# Redesigning a nanobody against SutR

The target is SutR, a helix-turn-helix transcriptional regulator from Comamonadaceae; the sequence here may cover just one domain. The binding site spans several helices and the loops that join them.

Target sequence: MNAFVEDFGVAVRQLREAHGWSQEQLAERSDLNRSYVGEVERGRVIPSIVTAHKLATALEINIVHLLSRCEQLGQSRLARRINLAAIAC

Starting nanobody, 125 residues: QVQLQESGGGLVQPGGSLRLSCAASGFTVSDFLMGWFRQAPGKEREFVAASRSKYGSTNYADSVKGRFTISTDNAKNTVYLQMNSLNSGDTAVYYCAAFDIDSSEPGGRYGYDYWGQGTQVTVSS

A model of the two together, with the target as the first chain:
């Protein structure tokens, strides 16, 4: 299980949905297989750096900004875990 | 302060046309992903159209493709939705939305950070 891979998948999905694109449309724009895009979004595969760049280009965002969104998602997820642990005490 | 103000809604006959406007302040529309959404009574808000004018790209929901056109006037910092061949299925409150896609911040509802108040479009016989 890799939380960063899951966060990347969420970032990709959120950006795709903001454009109003289907997974098929994103796959066509990024020259990737539709099923593979679905697996990336669900965090079931680990994309290469080249694949991540193809997705950023297709989503019309700089790769640095895409990865920054992944980092922010991870920070938010960690903050929720810390808060839940504090409550459970 | 980011603000979005829609206008141009109203009552129209089937087959008619309307042009919605979304005046933006606090940001430059060409720097954001700009979108139009609509919500009919009792339904979830649905995507209508989006434009990333910086890249020259547009996208439309299948239900409006060929009938609606999203455009921008950068001098007026305004986004438009030209709606032609309207039918009763287009009756809804229409919302303008803006997304700072280059930001590292997670997006808001449907991915968009900022929303207008909405403008009513009613298509009646």
């Amino acid at each position: 299980m890799n939380a960063f891979v899951e966060d990347f998948g969420v970032a990709v999905r959120q950006l795709r949905e903001a454009h109003g694109w289907s997974q098929e449309q994103l796959a066509e724009r990024s020259d990737l297989n539709r099923s593979y895009v679905g697996e990336v979004e669900r965090g079931r595969v680990i994309p290469s750096i080249v694949t991540a760049h193809k997705l950023a280009t297709a989503l019309e965002i700089n790769i640095v900004h895409l990865l920054s969104r992944c980092e922010q998602l991870g920070q938010s997820r960690l903050a929720r875990r810390i808060n839940l642990a504090a409550i459970a005490c | 302060q980011v603000q979005l103000q829609e206008s141009g809604g109203g009552l129209v006959q089937p087959g008619g046309s309307l042009r919605l406007s979304c005046a933006a302040s606090g940001f430059t529309v060409s720097d954001f992903l700009m979108g139009w959404f609509r919500q009919a009574p009792g339904k979830e808000r649905e995507f209508v159209a989006a434009s990333r004018s910086k890249y020259g790209s547009t996208n439309y929901a299948d239900s409006v493709k060929g009938r609606f056109t999203i455009s921008t006037d950068n001098a007026k910092n305004t986004v438009y939705l030209q709606m032609n061949s309207l039918n009763s299925g287009d009756t809804a409150v229409y919302y303008c939305a803006a997304f700072d896609i280059d930001s590292s911040e997670p997006g808001g509802r449907y991915g968009y950070d900022y929303w207008g108040q909405g403008t009513q479009v009613t298509v009646s016989s």

Numbering runs sequentially along each chain, without an antibody numbering scheme. All structures and binding outcomes here are computed, with nothing measured.

The nanobody's CDR1 loop initially rests on target Ala18 and His19, CDR2 meets target Glu60 and residues 19 to 21, and CDR3 reaches target Leu15, His65 and Arg69. Every mutation is in the binder, and each design is compared with the parent, the best design so far.

## Design 1

Does serine 103 to leucine impair binding?

Prediction: No; binding is left about intact. Ser103 in CDR3 makes a backbone hydrogen bond to target Arg69, whereas leucine finds no lasting contact. Binder Glu105 also loses its bond to that arginine, but binder Pro106 settles against target Arg69 and Leu73, perhaps compensating. The parent stays.

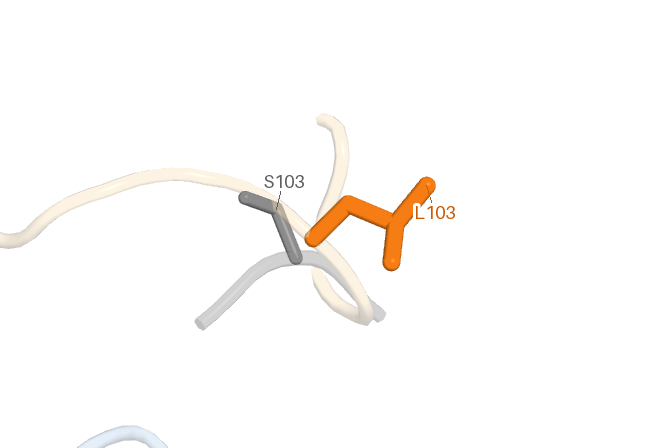
Serine 103 to leucine, with old side chain gray and new orange; target residues, blue in these close-ups, are too distant to appear. The close-ups each come from a single predicted structure, whose polar contacts are dashed; the text goes by what most predictions agree on, which may be fewer bonds.

## Design 2

Could tyrosine 55 to arginine weaken the interaction?

Prediction: Yes, it likely weakens it greatly. Both side chains at this CDR2 position lie against target Glu60, but arginine forms no salt bridge despite its opposite charge. Elsewhere, binder Asp102 loses its hydrogen bond to target His65, which may contribute. The parent stays.

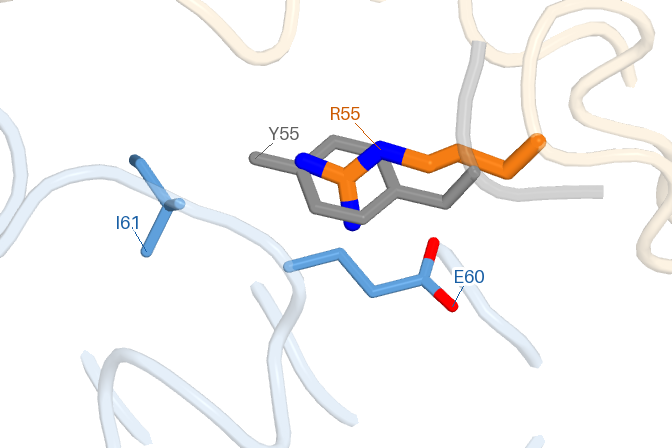
Tyrosine 55 to arginine, near target Glu60 and Ile61.

## Design 3

Do leucine 33 to phenylalanine and glycine 107 to alanine improve complementarity?

Prediction: No, binding worsens sharply. Leu33 in CDR1 packs against target Ala18 and His19, while Gly107 in CDR3 only grazes target Arg69. The mutant has no reliable docked position. Crowding by the ring or stiffening of the loop could be responsible. The parent stays.

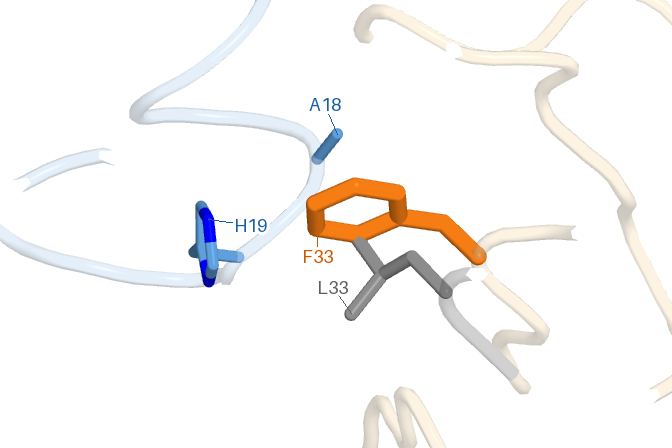
Leucine 33 to phenylalanine, near target Ala18 and His19.

## Design 4

Suppose someone swaps serine 57 to phenylalanine and serine 103 to threonine. Would that be an upgrade?

Prediction: No, a large downgrade. Ser57 in CDR2 hydrogen-bonds to target Glu60, which phenylalanine's side chain cannot do. No convincing complex emerges. Since position 103 tolerates leucine, suspicion falls on 57, though this pair cannot settle it. The parent stays.

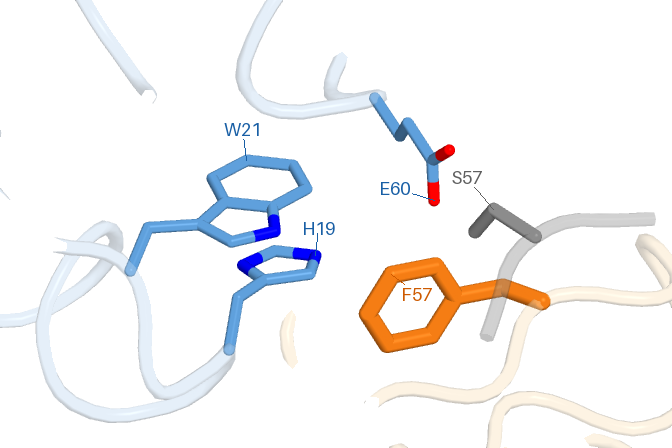
Serine 57 to phenylalanine, near target His19, Trp21 and Glu60.

## Design 5

Do tyrosine 55 to threonine and tyrosine 110 to methionine impair binding?

Prediction: Yes, severely. The short threonine hardly reaches target Glu60, where the ring had rested. Position 110 in CDR3 skims target Ala18 before and after. Binder Asp102 also loses its hold on target His65. Neither mutation can be blamed alone, and the parent stays.

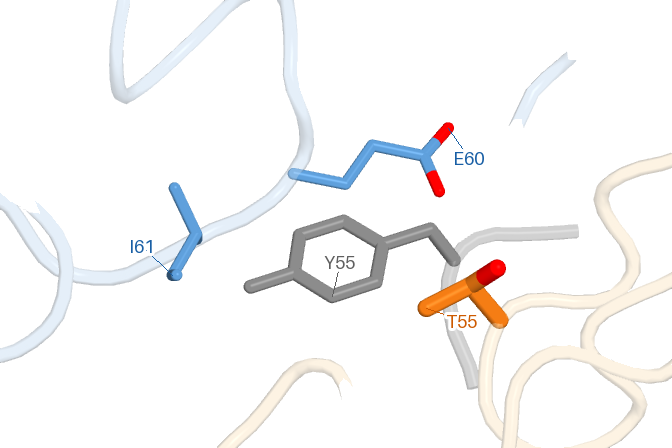
Tyrosine 55 to threonine, near target Glu60 and Ile61.

## Design 6

Could leucine 33 to serine and isoleucine 101 to methionine weaken the interaction?

Prediction: Yes, probably by a wide margin. Leu33 and CDR3's Ile101 together cover target Leu15, Ala18 and His19. Serine offers less nonpolar surface and methionine is more flexible, so either might loosen this patch. The mutant's placement is uncertain, and the parent stays.

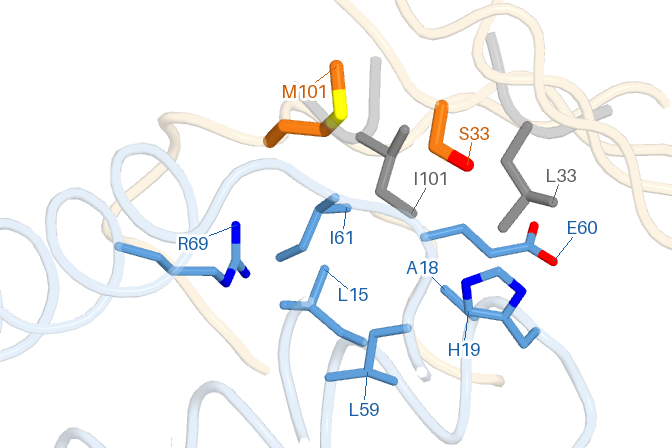
Leucine 33 to serine and isoleucine 101 to methionine, near target Leu15, Ala18 and His19.

## Design 7

Do tyrosine 55 to lysine and proline 106 to threonine improve complementarity?

Prediction: No, binding becomes much worse. Lysine only brushes target Glu60. Thr106 in CDR3 packs against target Gln72 and Leu73, closer than proline does, but binder Asp102 and Ser103 lose their bonds to target His65 and Arg69. The added packing apparently cannot cover the losses. The parent stays.

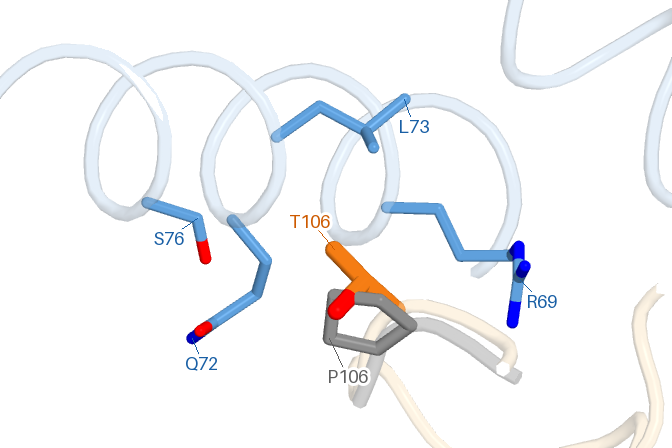
Proline 106 to threonine, near target Arg69, Gln72 and Leu73.

## Design 8

Would swapping leucine 33 to tyrosine and arginine 52 to tyrosine be an upgrade?

Prediction: No, a downgrade. Tyr33 packs against target Leu15 and Ala18 instead of Ala18 and His19. Arg52 in CDR2 bonds to the backbone of target Glu60, whereas Tyr52 merely grazes target His65. The nanobody shifts, gaining a bond from its Tyr55 to target His65 but losing those to target Gly20 and, from its Ser103, to target Arg69. The rings may not fit the original arrangement. The parent stays.

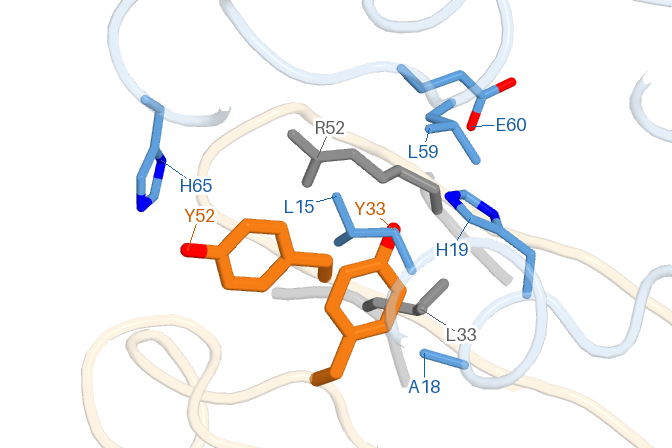
Leucine 33 and arginine 52 to tyrosine, near target Leu15, Ala18, Glu60 and His65.

## Design 9

Do phenylalanine 99 to leucine and tyrosine 110 to asparagine impair binding?

Prediction: No, they improve it. Phe99 in CDR3 presses on target Leu15, Ala18 and Arg69, which leucine touches only lightly. Position 110 remains marginal. Binder Ala50 now packs against target His19, and binder Pro106 against target Leu73, so less bulk may let the surfaces settle together. Both mutations share the credit and enter the new parent.

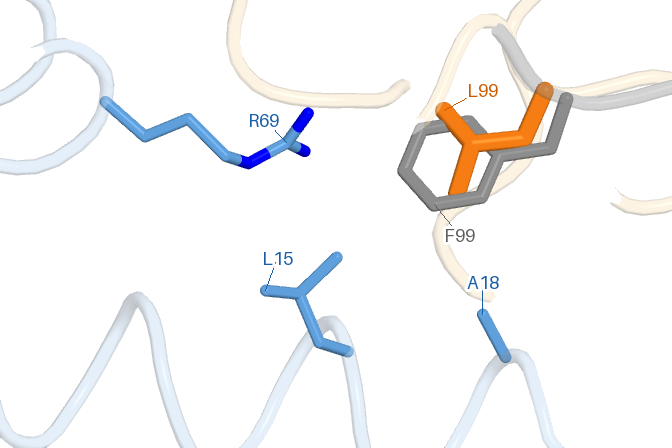
Phenylalanine 99 to leucine, near target Leu15, Ala18 and Arg69.

## Design 10

Could arginine 52 to asparagine and isoleucine 101 to leucine weaken the interaction?

Prediction: Unlikely; they should strengthen it. Asn52 hydrogen-bonds to target Glu60 itself, where arginine bonds to its backbone. Leu101 trades isoleucine's contacts with target Leu15, His19 and Ile61 for packing on Glu60, and binder Asp100 gains a backbone bond to target Arg69. A compact amide may suit the glutamate, though its effect is not isolated. Both mutations carry forward.

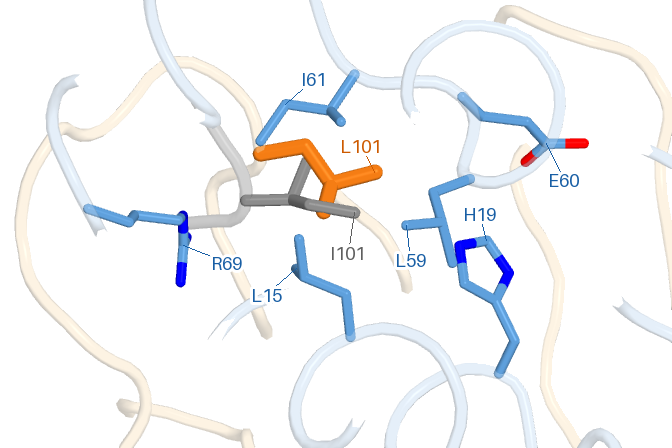
Isoleucine 101 to leucine, near target Leu15, His19, Glu60 and Ile61.

## Design 11

Does tyrosine 55 to arginine improve complementarity in this parent?

Prediction: No, binding is essentially unchanged. Arginine again replaces tyrosine against target Glu60, but unlike in design 2, no other contact is lost. Its cost evidently depends on the surrounding binder sequence. The parent stays.

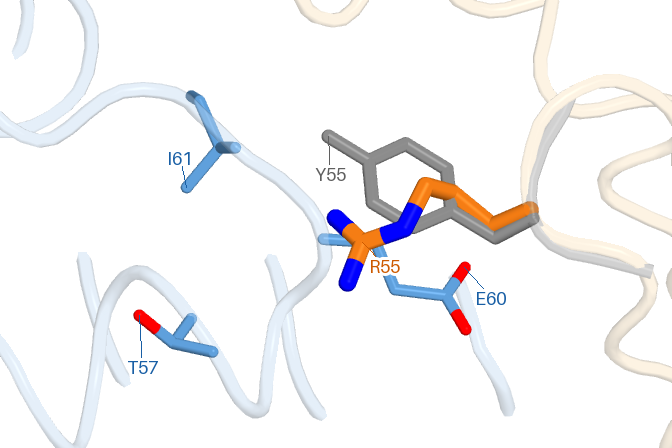
Tyrosine 55 to arginine, near target Thr57, Glu60 and Ile61.

## Design 12

Suppose someone swaps glycine 111 to asparagine. Would that be an upgrade?

Prediction: Yes, an upgrade. Gly111 in CDR3 scarcely reaches target Gln14. Asparagine packs against it and hydrogen-bonds to its backbone, plausibly adding an anchor at the edge of the site without disturbing other contacts. This design becomes the parent.

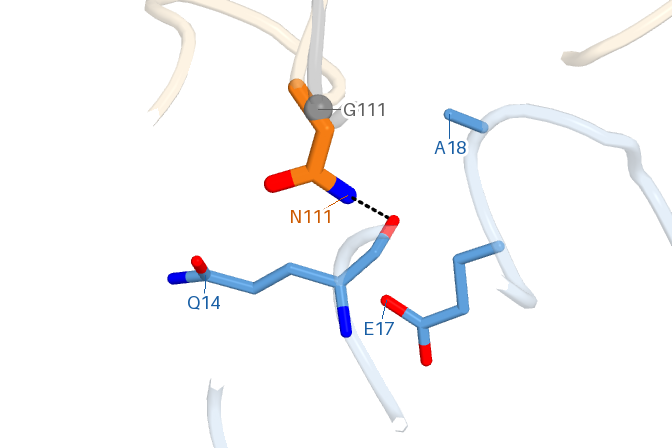
Glycine 111 to asparagine, near target Gln14, Glu17 and Ala18.

## Design 13

Does alanine 50 to asparagine impair binding?

Prediction: Yes, binding is impaired. Ala50 in CDR2 lightly touches target Ala18 and His19, and asparagine bonds to both backbones. However, the binder's framework Phe47 loses its packing on target His19, and binder Asp102 its backbone bond to target His65. The larger side chain seems to gain bonds at its neighbors' expense. The parent stays.

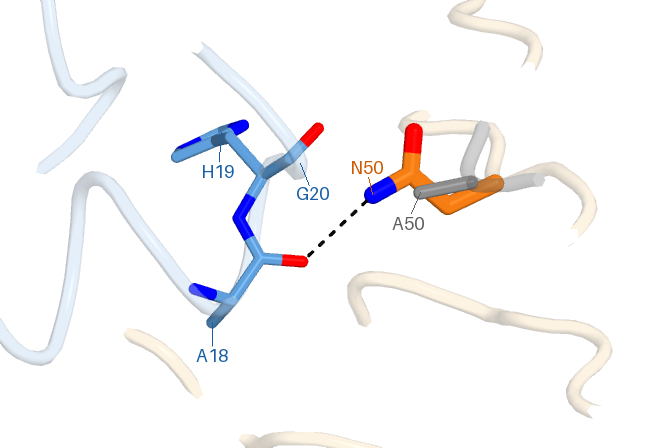
Alanine 50 to asparagine, near target Ala18, His19 and Gly20.

## Design 14

Could tyrosine 112 to valine weaken the interaction?

Prediction: Yes, it likely weakens it drastically. Tyr112 in CDR3 both packs against target Ala18 and bonds to its backbone. Valine has neither the reach nor the hydroxyl, which may explain why no dependable bound arrangement appears. The parent stays.

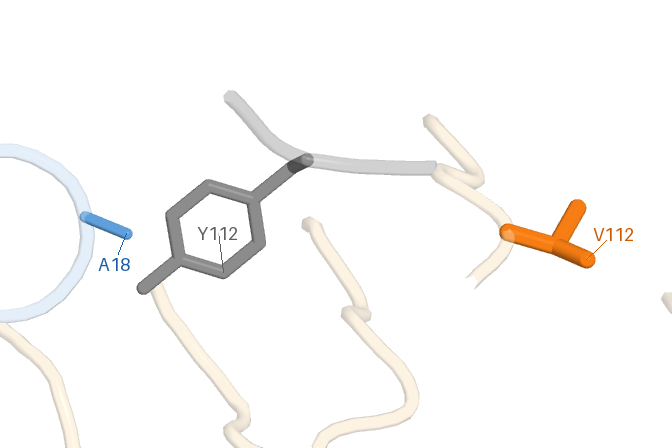
Tyrosine 112 to valine, overlaid on the parent's pose beside target Ala18.

## Design 15

Do serine 103 to alanine and proline 106 to tyrosine improve complementarity?

Prediction: No, binding stays about the same. Ala103 gives up the backbone bond to target Arg69, while Tyr106 leans on that arginine instead of target Gln72 and Leu73. This stretch of CDR3 appears able to exchange one contact for another. The parent stays.

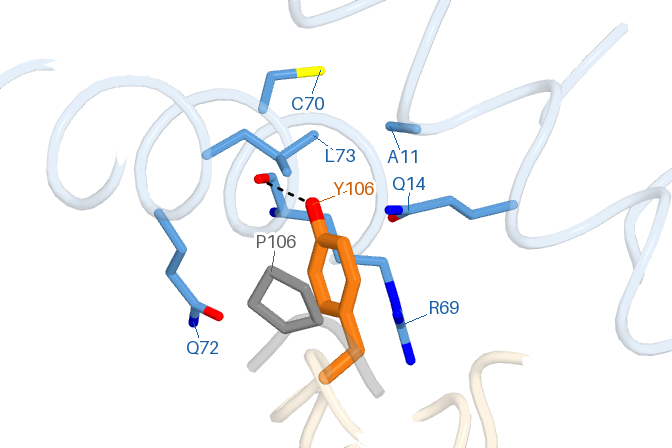
Proline 106 to tyrosine, near target Arg69, Gln72 and Leu73.

## Design 16

Would swapping leucine 101 to tryptophan be an upgrade?

Prediction: No, more of a wash. Tryptophan leaves target Glu60 for the nonpolar target residues Leu15 and Ile61, and nearby packing increases. Binder Asp102 and Ser103, however, lose their backbone bonds to target His65 and Arg69. The gains and losses seem to cancel, and the parent stays.

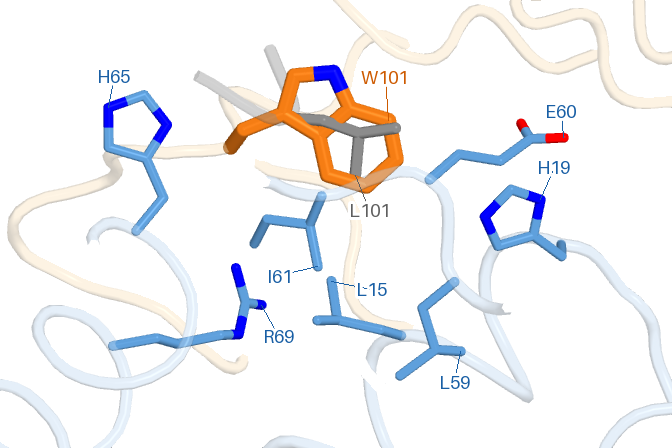
Leucine 101 to tryptophan, near target Leu15, Glu60 and Ile61.

## Design 17

Does serine 57 to valine impair binding?

Prediction: Yes, severely. Valine still touches target Glu60 but cannot replace serine's hydrogen bond. A nonpolar group beside that charge is probably costly, consistent with phenylalanine in design 4. The parent stays.

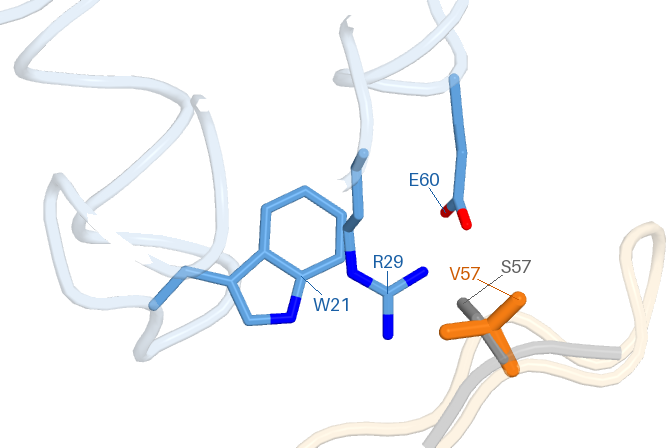
Serine 57 to valine, near target Trp21, Arg29 and Glu60.

## What SutR asks of a binder

Design 12 is the best overall, carrying Asn52, Leu99, Leu101, Asn110 and Asn111. It has a confidently modelled interface and is predicted to bind far better than the start.

Final sequence: QVQLQESGGGLVQPGGSLRLSCAASGFTVSDFLMGWFRQAPGKEREFVAASNSKYGSTNYADSVKGRFTISTDNAKNTVYLQMNSLNSGDTAVYYCAALDLDSSEPGGRNNYDYWGQGTQVTVSS

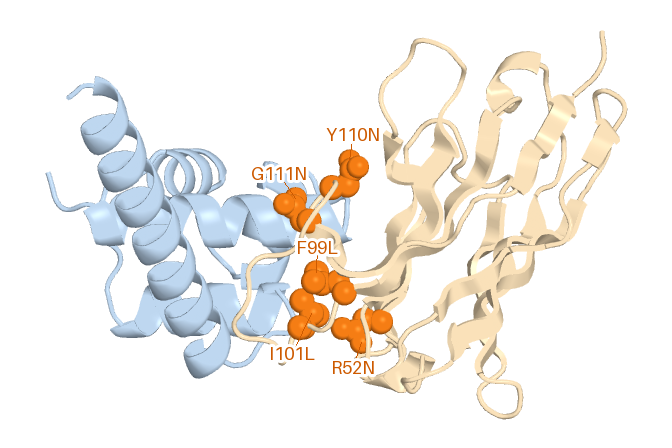
The final complex, with target pale blue, binder pale orange and mutated side chains as orange spheres.

The predictions favor small hydrogen-bond donors facing target Glu60: serine at binder position 57 and, with less direct evidence, asparagine at 52. Positive charge at binder position 55 brings no gain over tyrosine.

Around target Gln14 to Trp21, they favor binder Tyr112 and Asn111, which combine packing with bonds to the target backbone, and a small alanine at 50. Leucine looks safest at 33, although its replacements all come paired with other mutations. Binder Phe47 and Asn59 also hold this region but are untested.

Along target His65 and Arg69, CDR3 binds largely through backbone hydrogen bonds, and binder positions 101, 103 and 106 accept some variety. The lighter pairing of Leu99 and Asn110 is preferred to the original aromatics.

The predictions argue against nonpolar residues at binder position 57, shortening Tyr112, and adding contacts that displace existing ones, particularly between binder Asp102 and target His65.